Minibinder variants against DinB

The target was the bacterial damage-inducible protein DinB.

Target sequence: MNKQDILTLYKYNQWANAKILNKVLNVTQGQYLAPASFPHGGLQGTLVHALSAEWVWRKRWEGTSPTSLLKREEFPTCESLCTRWAEEEKQLMDFVDRLTDERLAGTFNYTNTSGKPFTRILWQAMAHVVNHGTQHRTEAAAMLTELSHSPGDIDLIYFLSETQ

Starting binder sequence: SLEEKKEELERRAEELGKKKAEELLEEGIEVGFLINLSVFEEGDKYSLNARVYIAKKDKTDDKAAIEAVDKARDELMKAIKEEFRKIFN

Structure prediction before any mutation:
Amino acid sequence: MNKQDILTLYKYNQWANAKILNKVLNVTQGQYLAPASFPHGGLQGTLVHALSAEWVWRKRWEGTSPTSLLKREEFPTCESLCTRWAEEEKQLMDFVDRLTDERLAGTFNYTNTSGKPFTRILWQAMAHVVNHGTQHRTEAAAMLTELSHSPGDIDLIYFLSETQ
Amino acid sequence: SLEEKKEELERRAEELGKKKAEELLEEGIEVGFLINLSVFEEGDKYSLNARVYIAKKDKTDDKAAIEAVDKARDELMKAIKEEFRKIFN
């Protein structure tokens, strides 16, 4: 994937995140915090996990290997989550803007939060983050739909139809 | 310069957000808002990535107020895109 392909995926990722977060902003505080049976809990846990992945992978691409993830306790309200996510999205898009096709085809090294070392191809790790986001946005969309706050259609092809 | 144009867009976007919040308040709907803007080179021109959040401070399930806020968010996004086109044209 070249720089233009990655930019398209990250524009989508942020568009889809906004669709979800605009609906989460309408739920009650109790609904935001409520437990659920998804792998990372309810709305708060699921969305903090998705944000944490965006943050931790960006740090890895930039040469820093965090030893812990973002914790749900840092985000007691949806507004606090939206504020932090907007900051992360700005830094992600700045990173994408500085990319070259050569760098995307190359590799980077990191250690995971358990200290285990890895070498990955950059464009593949960047594509993984968007795919990972889709997985957890689907979980959030299911919970939001049960609360009568469905985000509607968040498919990649729908985004491409709106912007092309 | 590019930095001056980015700063001007941010100022105009914040003013537009404040105006939307005031209009909603006149309708009895108190909101907070957040605007995040990124400008990229895309080929030989610039493109905008804009994130706009508007949220009621009162989280009660008032469908009419939620619809008014959703409409205001869409209008604010459109207005910001128009200002981007004026500055970066």
């Amino acid at each position: 994937m070249n720089k233009q392909d990655i930019l398209t995926l990250y524009k989508y990722n942020q568009w889809a995140n906004a669709k979800i977060l605009n609906k989460v902003l309408n739920v009650t505080q109790g609904q935001y915090l409520a437990p659920a049976s998804f792998p990372h809990g309810g709305l708060q846990g699921t969305l903090v996990h998705a944000l944490s992945a965006e943050w931790v992978w960006r740090k890895r691409w930039e040469g820093t290997s965090p030893t812990s993830l973002l914790k749900r306790e840092e985000f007691p309200t949806c507004e606090s989550l939206c504020t932090r996510w907007a900051e992360e999205e700005k830094q992600l898009m700045d990173f994408v803007d500085r990319l070259t096709d050569e760098r995307l085809a190359g590799t980077f090294n990191y250690t995971n939060t358990s200290g285990k070392p890895f070498t990955r191809i950059l464009w593949q790790a960047m594509a993984h983050v968007v795919n990972h986001g889709t997985q957890h946005r689907t979980e959030a969309a299911a919970m939001l739909t049960e609360l009568s706050h469905s985000p509607g259609d968040i498919d990649l092809i729908y985004f491409l139809s709106e912007t092309q | 310069s590019l930095e001056e144009k980015k700063e001007e867009l941010e100022r105009r976007a914040e003013e537009l957000g404040k105006k939307k919040a005031e209009e909603l308040l006149e309708e009895g709907i108190e909101v907070g808002f957040l605007i995040n803007l990124s400008v990229f080179e895309e080929g030989d021109k610039y493109s905008l990535n804009a994130r706009v959040y508007i949220a009621k401070k009162d989280k009660t399930d008032d469908k009419a107020a939620i619809e008014a806020v959703d409409k205001a968010r869409d209008e604010l996004m459109k207005a910001i895109k128009e200002e981007f086109r004026k500055i970066f044209n």

All structures and effects on binding described here were computed, and none was measured in an experiment.

1. The binder was changed from F to V at position 40, in its first strand, and from A to N at position 55, in its second. F40 had rested on target M93 and D97, and A55 on target L25. The pair was predicted to be harmless, with no gain, and the starting binder remained the working design. V40 kept both contacts and reached target L7, while N55 stayed on L25 and hydrogen-bonded to target E79. A smaller nonpolar residue appeared adequate at position 40.

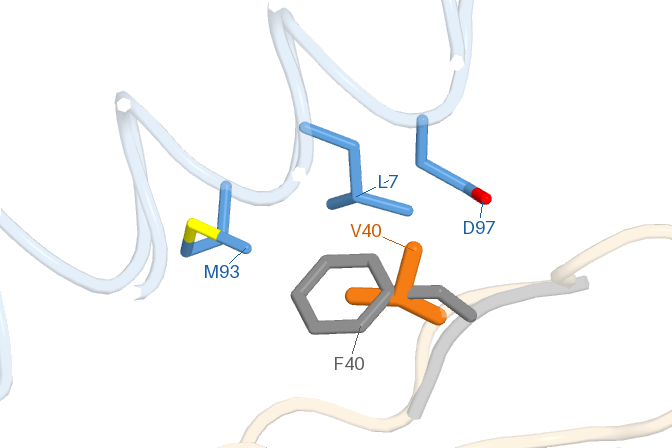
F to V at position 40 beside target L7, M93 and D97, with the old side chain gray, the new one orange and the target's residues blue. These views use one predicted model apiece and draw its polar contacts as dashes; a bond that most other predictions lack is treated as absent in the text.

2. This variant combined F to E at position 40 with S to N at position 47, in the second strand. F40 had lain against target M93 and D97, and S47 had hydrogen-bonded to target K11. The result was a large predicted loss, and both changes were dropped. The binder could not be placed reliably on the target. An acid near D97 may have been repelled, although N47 could also have contributed.

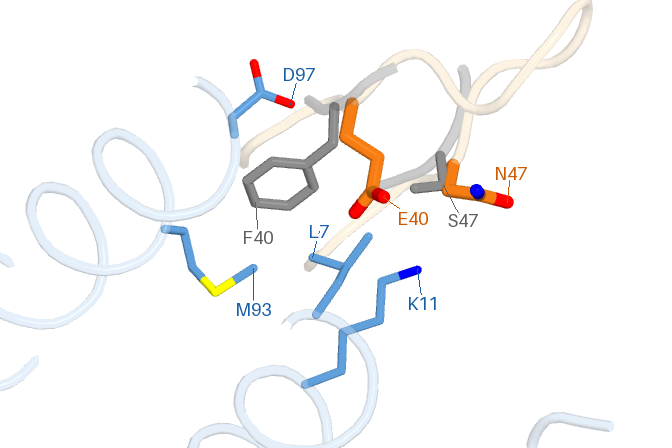
F to E at position 40 and S to N at position 47, with target L7, K11, M93 and D97.

3. The changes were L to Y at position 37, in the first strand, and Y to R at position 53, in the second. L37 had only grazed target K90, whereas Y53 had covered target A18, L21, N22, L25 and C82. Together they were predicted to be very harmful and were discarded. No dependable model of the complex emerged. Arginine probably suited this largely nonpolar patch poorly, but its effect was not separated from that of Y37.

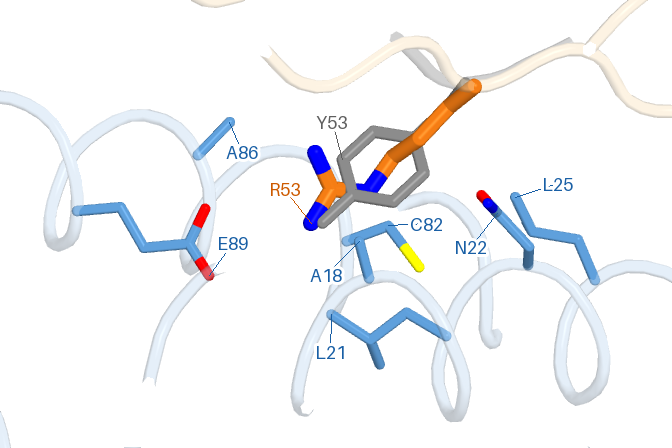
Y to R at position 53, with target A18, L21, N22, L25 and C82.

4. Next came S to H at position 38, in the first strand, and Y to P at position 53. S38 had brushed target K90 and M93, and Y53 had filled the patch around target L21. A large predicted loss ruled the pair out. H38 packed on M93 and hydrogen-bonded to target D94 and D97, but P53 retained only faint contact with target N22 and L25. Proline lacks both the aromatic ring and the backbone NH that strands use for pairing, making it the likelier cause.

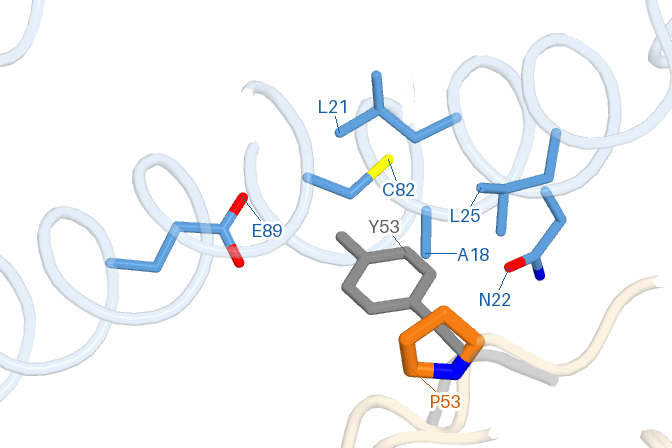
Y to P at position 53, with target A18, L21, N22, L25 and C82.

5. The only change was D to Q at position 70, in the binder's second helix, where D70 had formed a salt bridge with target K23. It was predicted to be neutral and was not adopted. Q70 gave up the bridge and lightly touched target N22 and N26, suggesting that this charge pair contributed little.

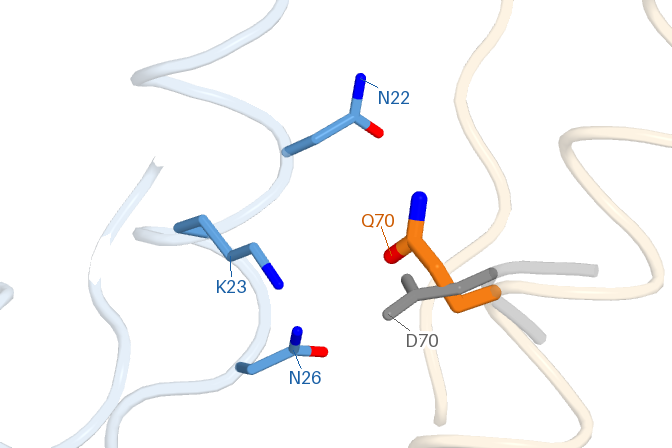
D to Q at position 70, with target N22, K23 and N26.

6. In the second strand, the binder was changed from K to R at position 56. K56 had made no consistent contact with the target. This brought a predicted gain, and the variant became the working design. R56 just reached target N26, and the hydrogen bond from binder S47 to target K11 disappeared. Arginine offers more hydrogen-bond donors than lysine, but so faint a contact did not explain the gain.

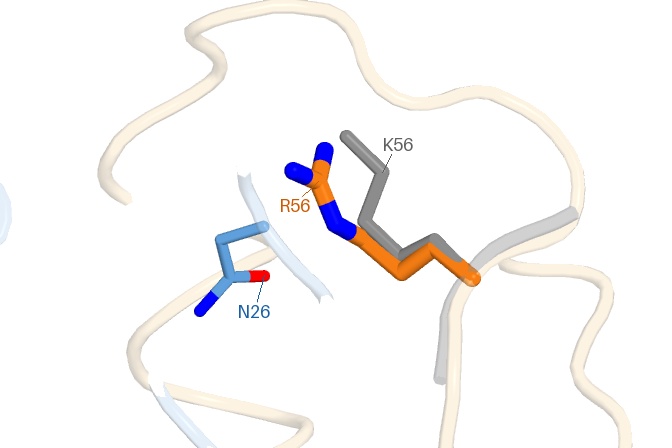
K to R at position 56, with target N26.

7. This variant paired D to N at position 61, in a loop, with I to E at position 66, in the second helix. D61 had no lasting target contact, and I66 had leaned on target N26. Predicted binding was essentially unchanged, so neither was kept. N61 also stayed clear of the target, while E66 formed a salt bridge with target K23 and hydrogen bonds to target N26 and H149. Exposed polar contacts compete with water, which may be why they brought no net benefit.

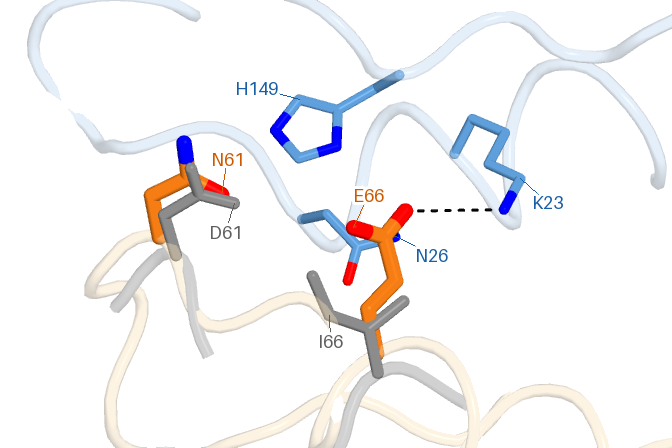
I to E at position 66 and D to N at position 61, with target K23, N26 and H149.

8. Two acids were introduced, F to E at position 40 and R to E at position 56. F40 had packed against target M93 and D97, and R56 had skimmed target N26. The combination was predicted to be very harmful and was rejected. The model gave no trustworthy binding arrangement. As in variant 2, repulsion from D97 was plausible, but the helpful arginine had been removed too.

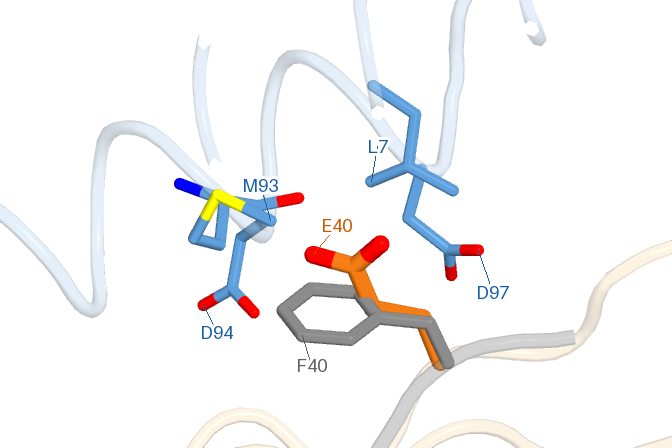
F to E at position 40, overlaid on the earlier design's pose, with target L7, M93, D94 and D97.

9. The change was A to V at position 50, a second-strand residue with no regular target contact. It was predicted to be harmless but no improvement, and A50 stayed. V50 did not engage the target either. Nearby, the backbone of binder V52 gained a hydrogen bond to target N22, while binder Y53 lost touch with target N22 and C82, shifts that may have offset one another.

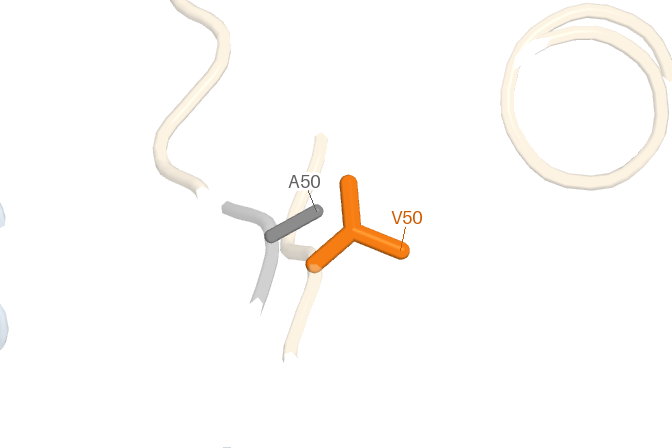
A to V at position 50, with no target residue near enough to be drawn.

10. The binder received F to D at position 40 and Y to L at position 53. F40 had sat on target M93 and D97, and Y53 on the patch around target L21. The predicted loss was large, and the working design stood. L53 touched the same residues as the tyrosine had. D40 formed a salt bridge with target K11 but lay close to the like charge of D97. This again pointed to an acid at position 40, although leucine may also have filled its patch less well.

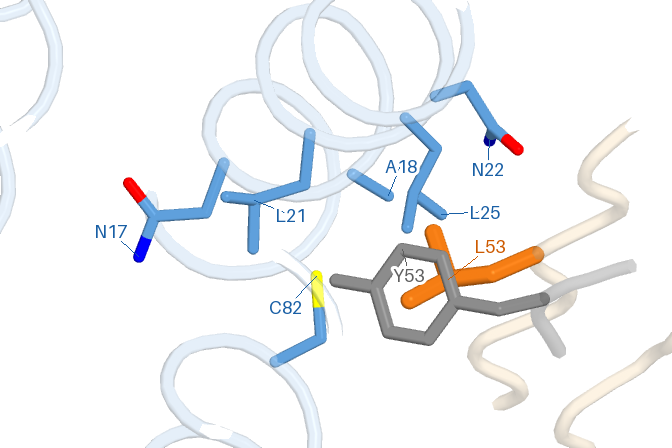
Y to L at position 53, with target A18, L21, N22, L25 and C82.

11. Here the changes were L to F at position 34, in the first strand, and R to K at position 51, in the second. L34 had grazed target C82, T83 and A86. R51 had touched target A18, hydrogen-bonded to the backbone of target Q14 and formed a salt bridge with target E89. The pair was predicted to be harmful and was set aside. F34 packed on C82, and K51 preserved the arginine's interactions, so the contacts left the loss unexplained.

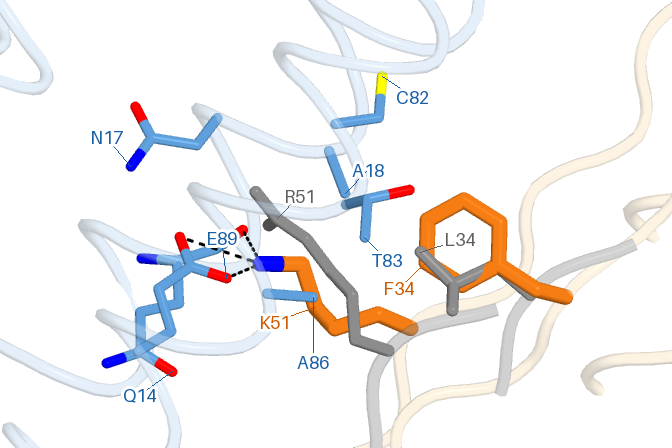
R to K at position 51 and L to F at position 34, with target Q14, A18, C82, A86 and E89.

12. The second helix carried I to L at position 66 and D to N at position 70. I66 had rested on target N26, and D70 had paired with target K23. A predicted loss followed, and neither change was retained. L66 still met N26, while N70 hardly reached K23. Losing that salt bridge had been tolerated in variant 5, so the shapes of the new side chains may have mattered more.

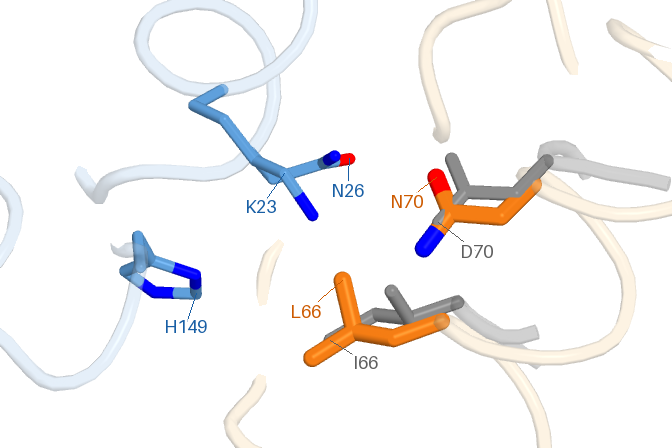
I to L at position 66 and D to N at position 70, with target K23, N26 and H149.

13. This variant joined N to F at position 49, in the second strand, with I to E at position 66. N49 had hydrogen-bonded to target Q14, and I66 had touched target N26. The pair was predicted to be helpful, and both entered the working design. F49 packed against target K11, Q14 and M93, while E66 stayed on N26 and hydrogen-bonded to target H149. Since E66 had brought no gain in variant 7, the likelier source was the ring covering nonpolar parts of those side chains, though F49 was never tested alone.

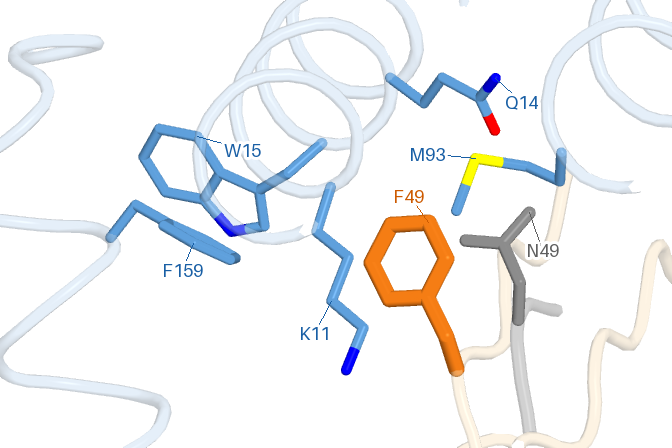
N to F at position 49, with target K11, Q14, W15 and M93.

14. Two tyrosines were tried, F to Y at position 40 and E to Y at position 66. F40 had by then contacted target L7, K11, M93 and D97, and E66 had touched target N26 and hydrogen-bonded to target H149. They produced a predicted loss and were left out. Y40 hydrogen-bonded to K11 and kept L7 but left M93 and D97. Y66 packed on N26 and H149 without the hydrogen bond. Either the shifted ring or the missing bond could have been responsible.

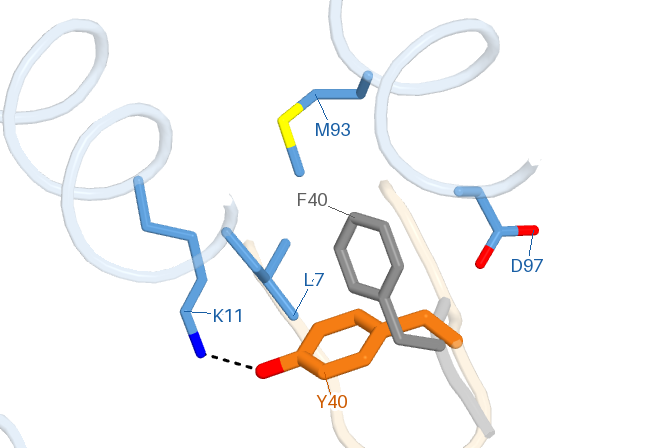
F to Y at position 40, with target L7, K11, M93 and D97.

15. The changes were Y to N at position 53 and K to M at position 59, in a loop. Y53 had packed on target A18 and L21 and hydrogen-bonded to target E89. K59 had touched target T28, hydrogen-bonded to the backbone of target L25 and formed a salt bridge with target E79. With a large predicted loss, the variant went no further. Its position on the target was uncertain. Asparagine probably covered too little of the nonpolar patch, and methionine could not reproduce the lysine's polar bonds.

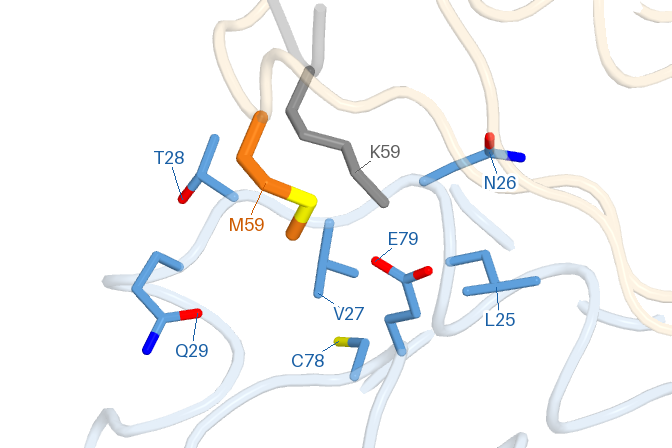
K to M at position 59, with target L25, N26, T28 and E79.

16. The binder was changed from S to F at position 38 and from R to T at position 51. S38 had scarcely touched target M93, and R51 at this stage had packed only on target A18. The outcome was a predicted gain, and both were carried into the working design. F38 spread over target E89, K90 and M93, while T51 kept A18 and hydrogen-bonded to E89. Binder F49 also reached target W15. The ring probably buried more surface, and threonine suits a strand, but their contributions were not separated.

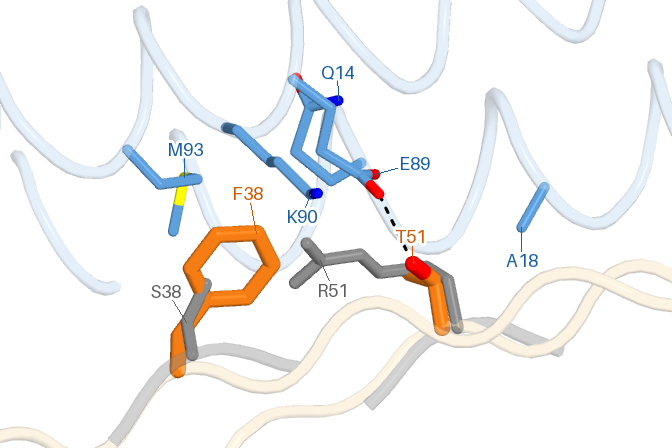
R to T at position 51 and S to F at position 38, with target Q14, A18, E89, K90 and M93.

17. This variant combined F to L at position 40 with I to V at position 54, in the second strand. F40 had touched target L7, K11, M93 and D97, and the backbone of I54 had hydrogen-bonded to target N22. The pair was predicted to be neutral, leaving the working design as it was. L40 held on to L7 and D97, and V54 kept the backbone bond. As in variant 1, position 40 seemed to tolerate a smaller nonpolar side chain.

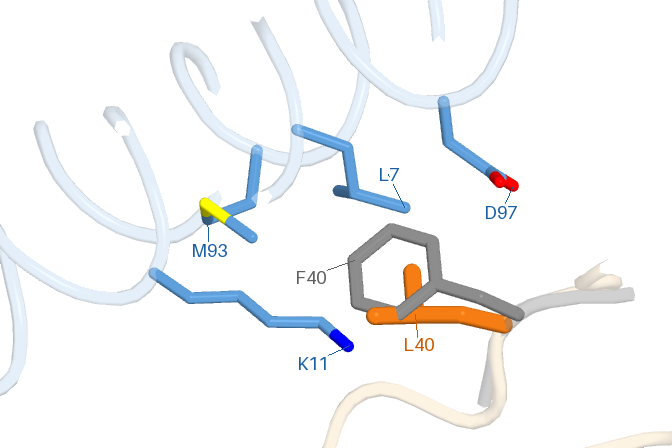
F to L at position 40, with target L7, K11, M93 and D97.

The best design was variant 16, with a large predicted gain over the start and a confidently modelled interface. It carried S to F at position 38, N to F at 49, R to T at 51, K to R at 56 and I to E at 66.

Final binder sequence: SLEEKKEELERRAEELGKKKAEELLEEGIEVGFLINLFVFEEGDKYSLFATVYIARKDKTDDKAAEEAVDKARDELMKAIKEEFRKIFN

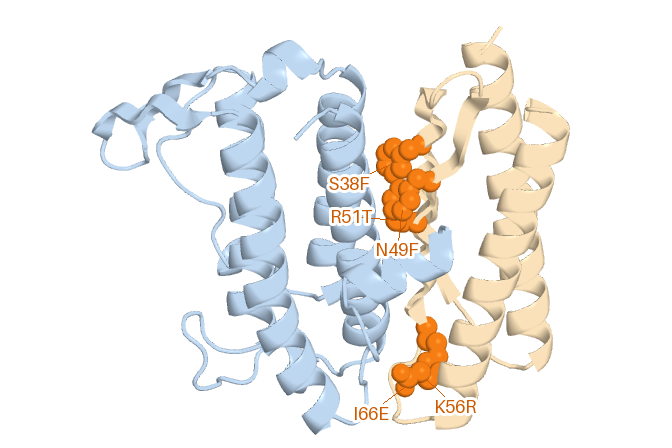
The whole final complex, with the target pale blue, the binder pale orange and the side chains that differ from the start as orange spheres.

Against this target, the predictions favored two binder strands laying nonpolar side chains across the target's helices. They favored phenylalanine at binder position 38, over target E89, K90 and M93, and at 49, against target K11, Q14 and W15, along with threonine at 51 beside target E89. Each of these arrived with a second change. Position 40 accepted F, V or L near target L7 and D97. Tyrosine was best retained at 53, over target A18, L21 and C82.

Around this core, the predictions favored polar binder residues: arginine at 56 near target N26, lysine at 59 near target E79 and the L25 backbone, and possibly glutamate at 66 near target K23 and H149. The things to avoid were an acid at position 40 and replacement of Y53, since every variant with either showed a large predicted loss, although always alongside another change.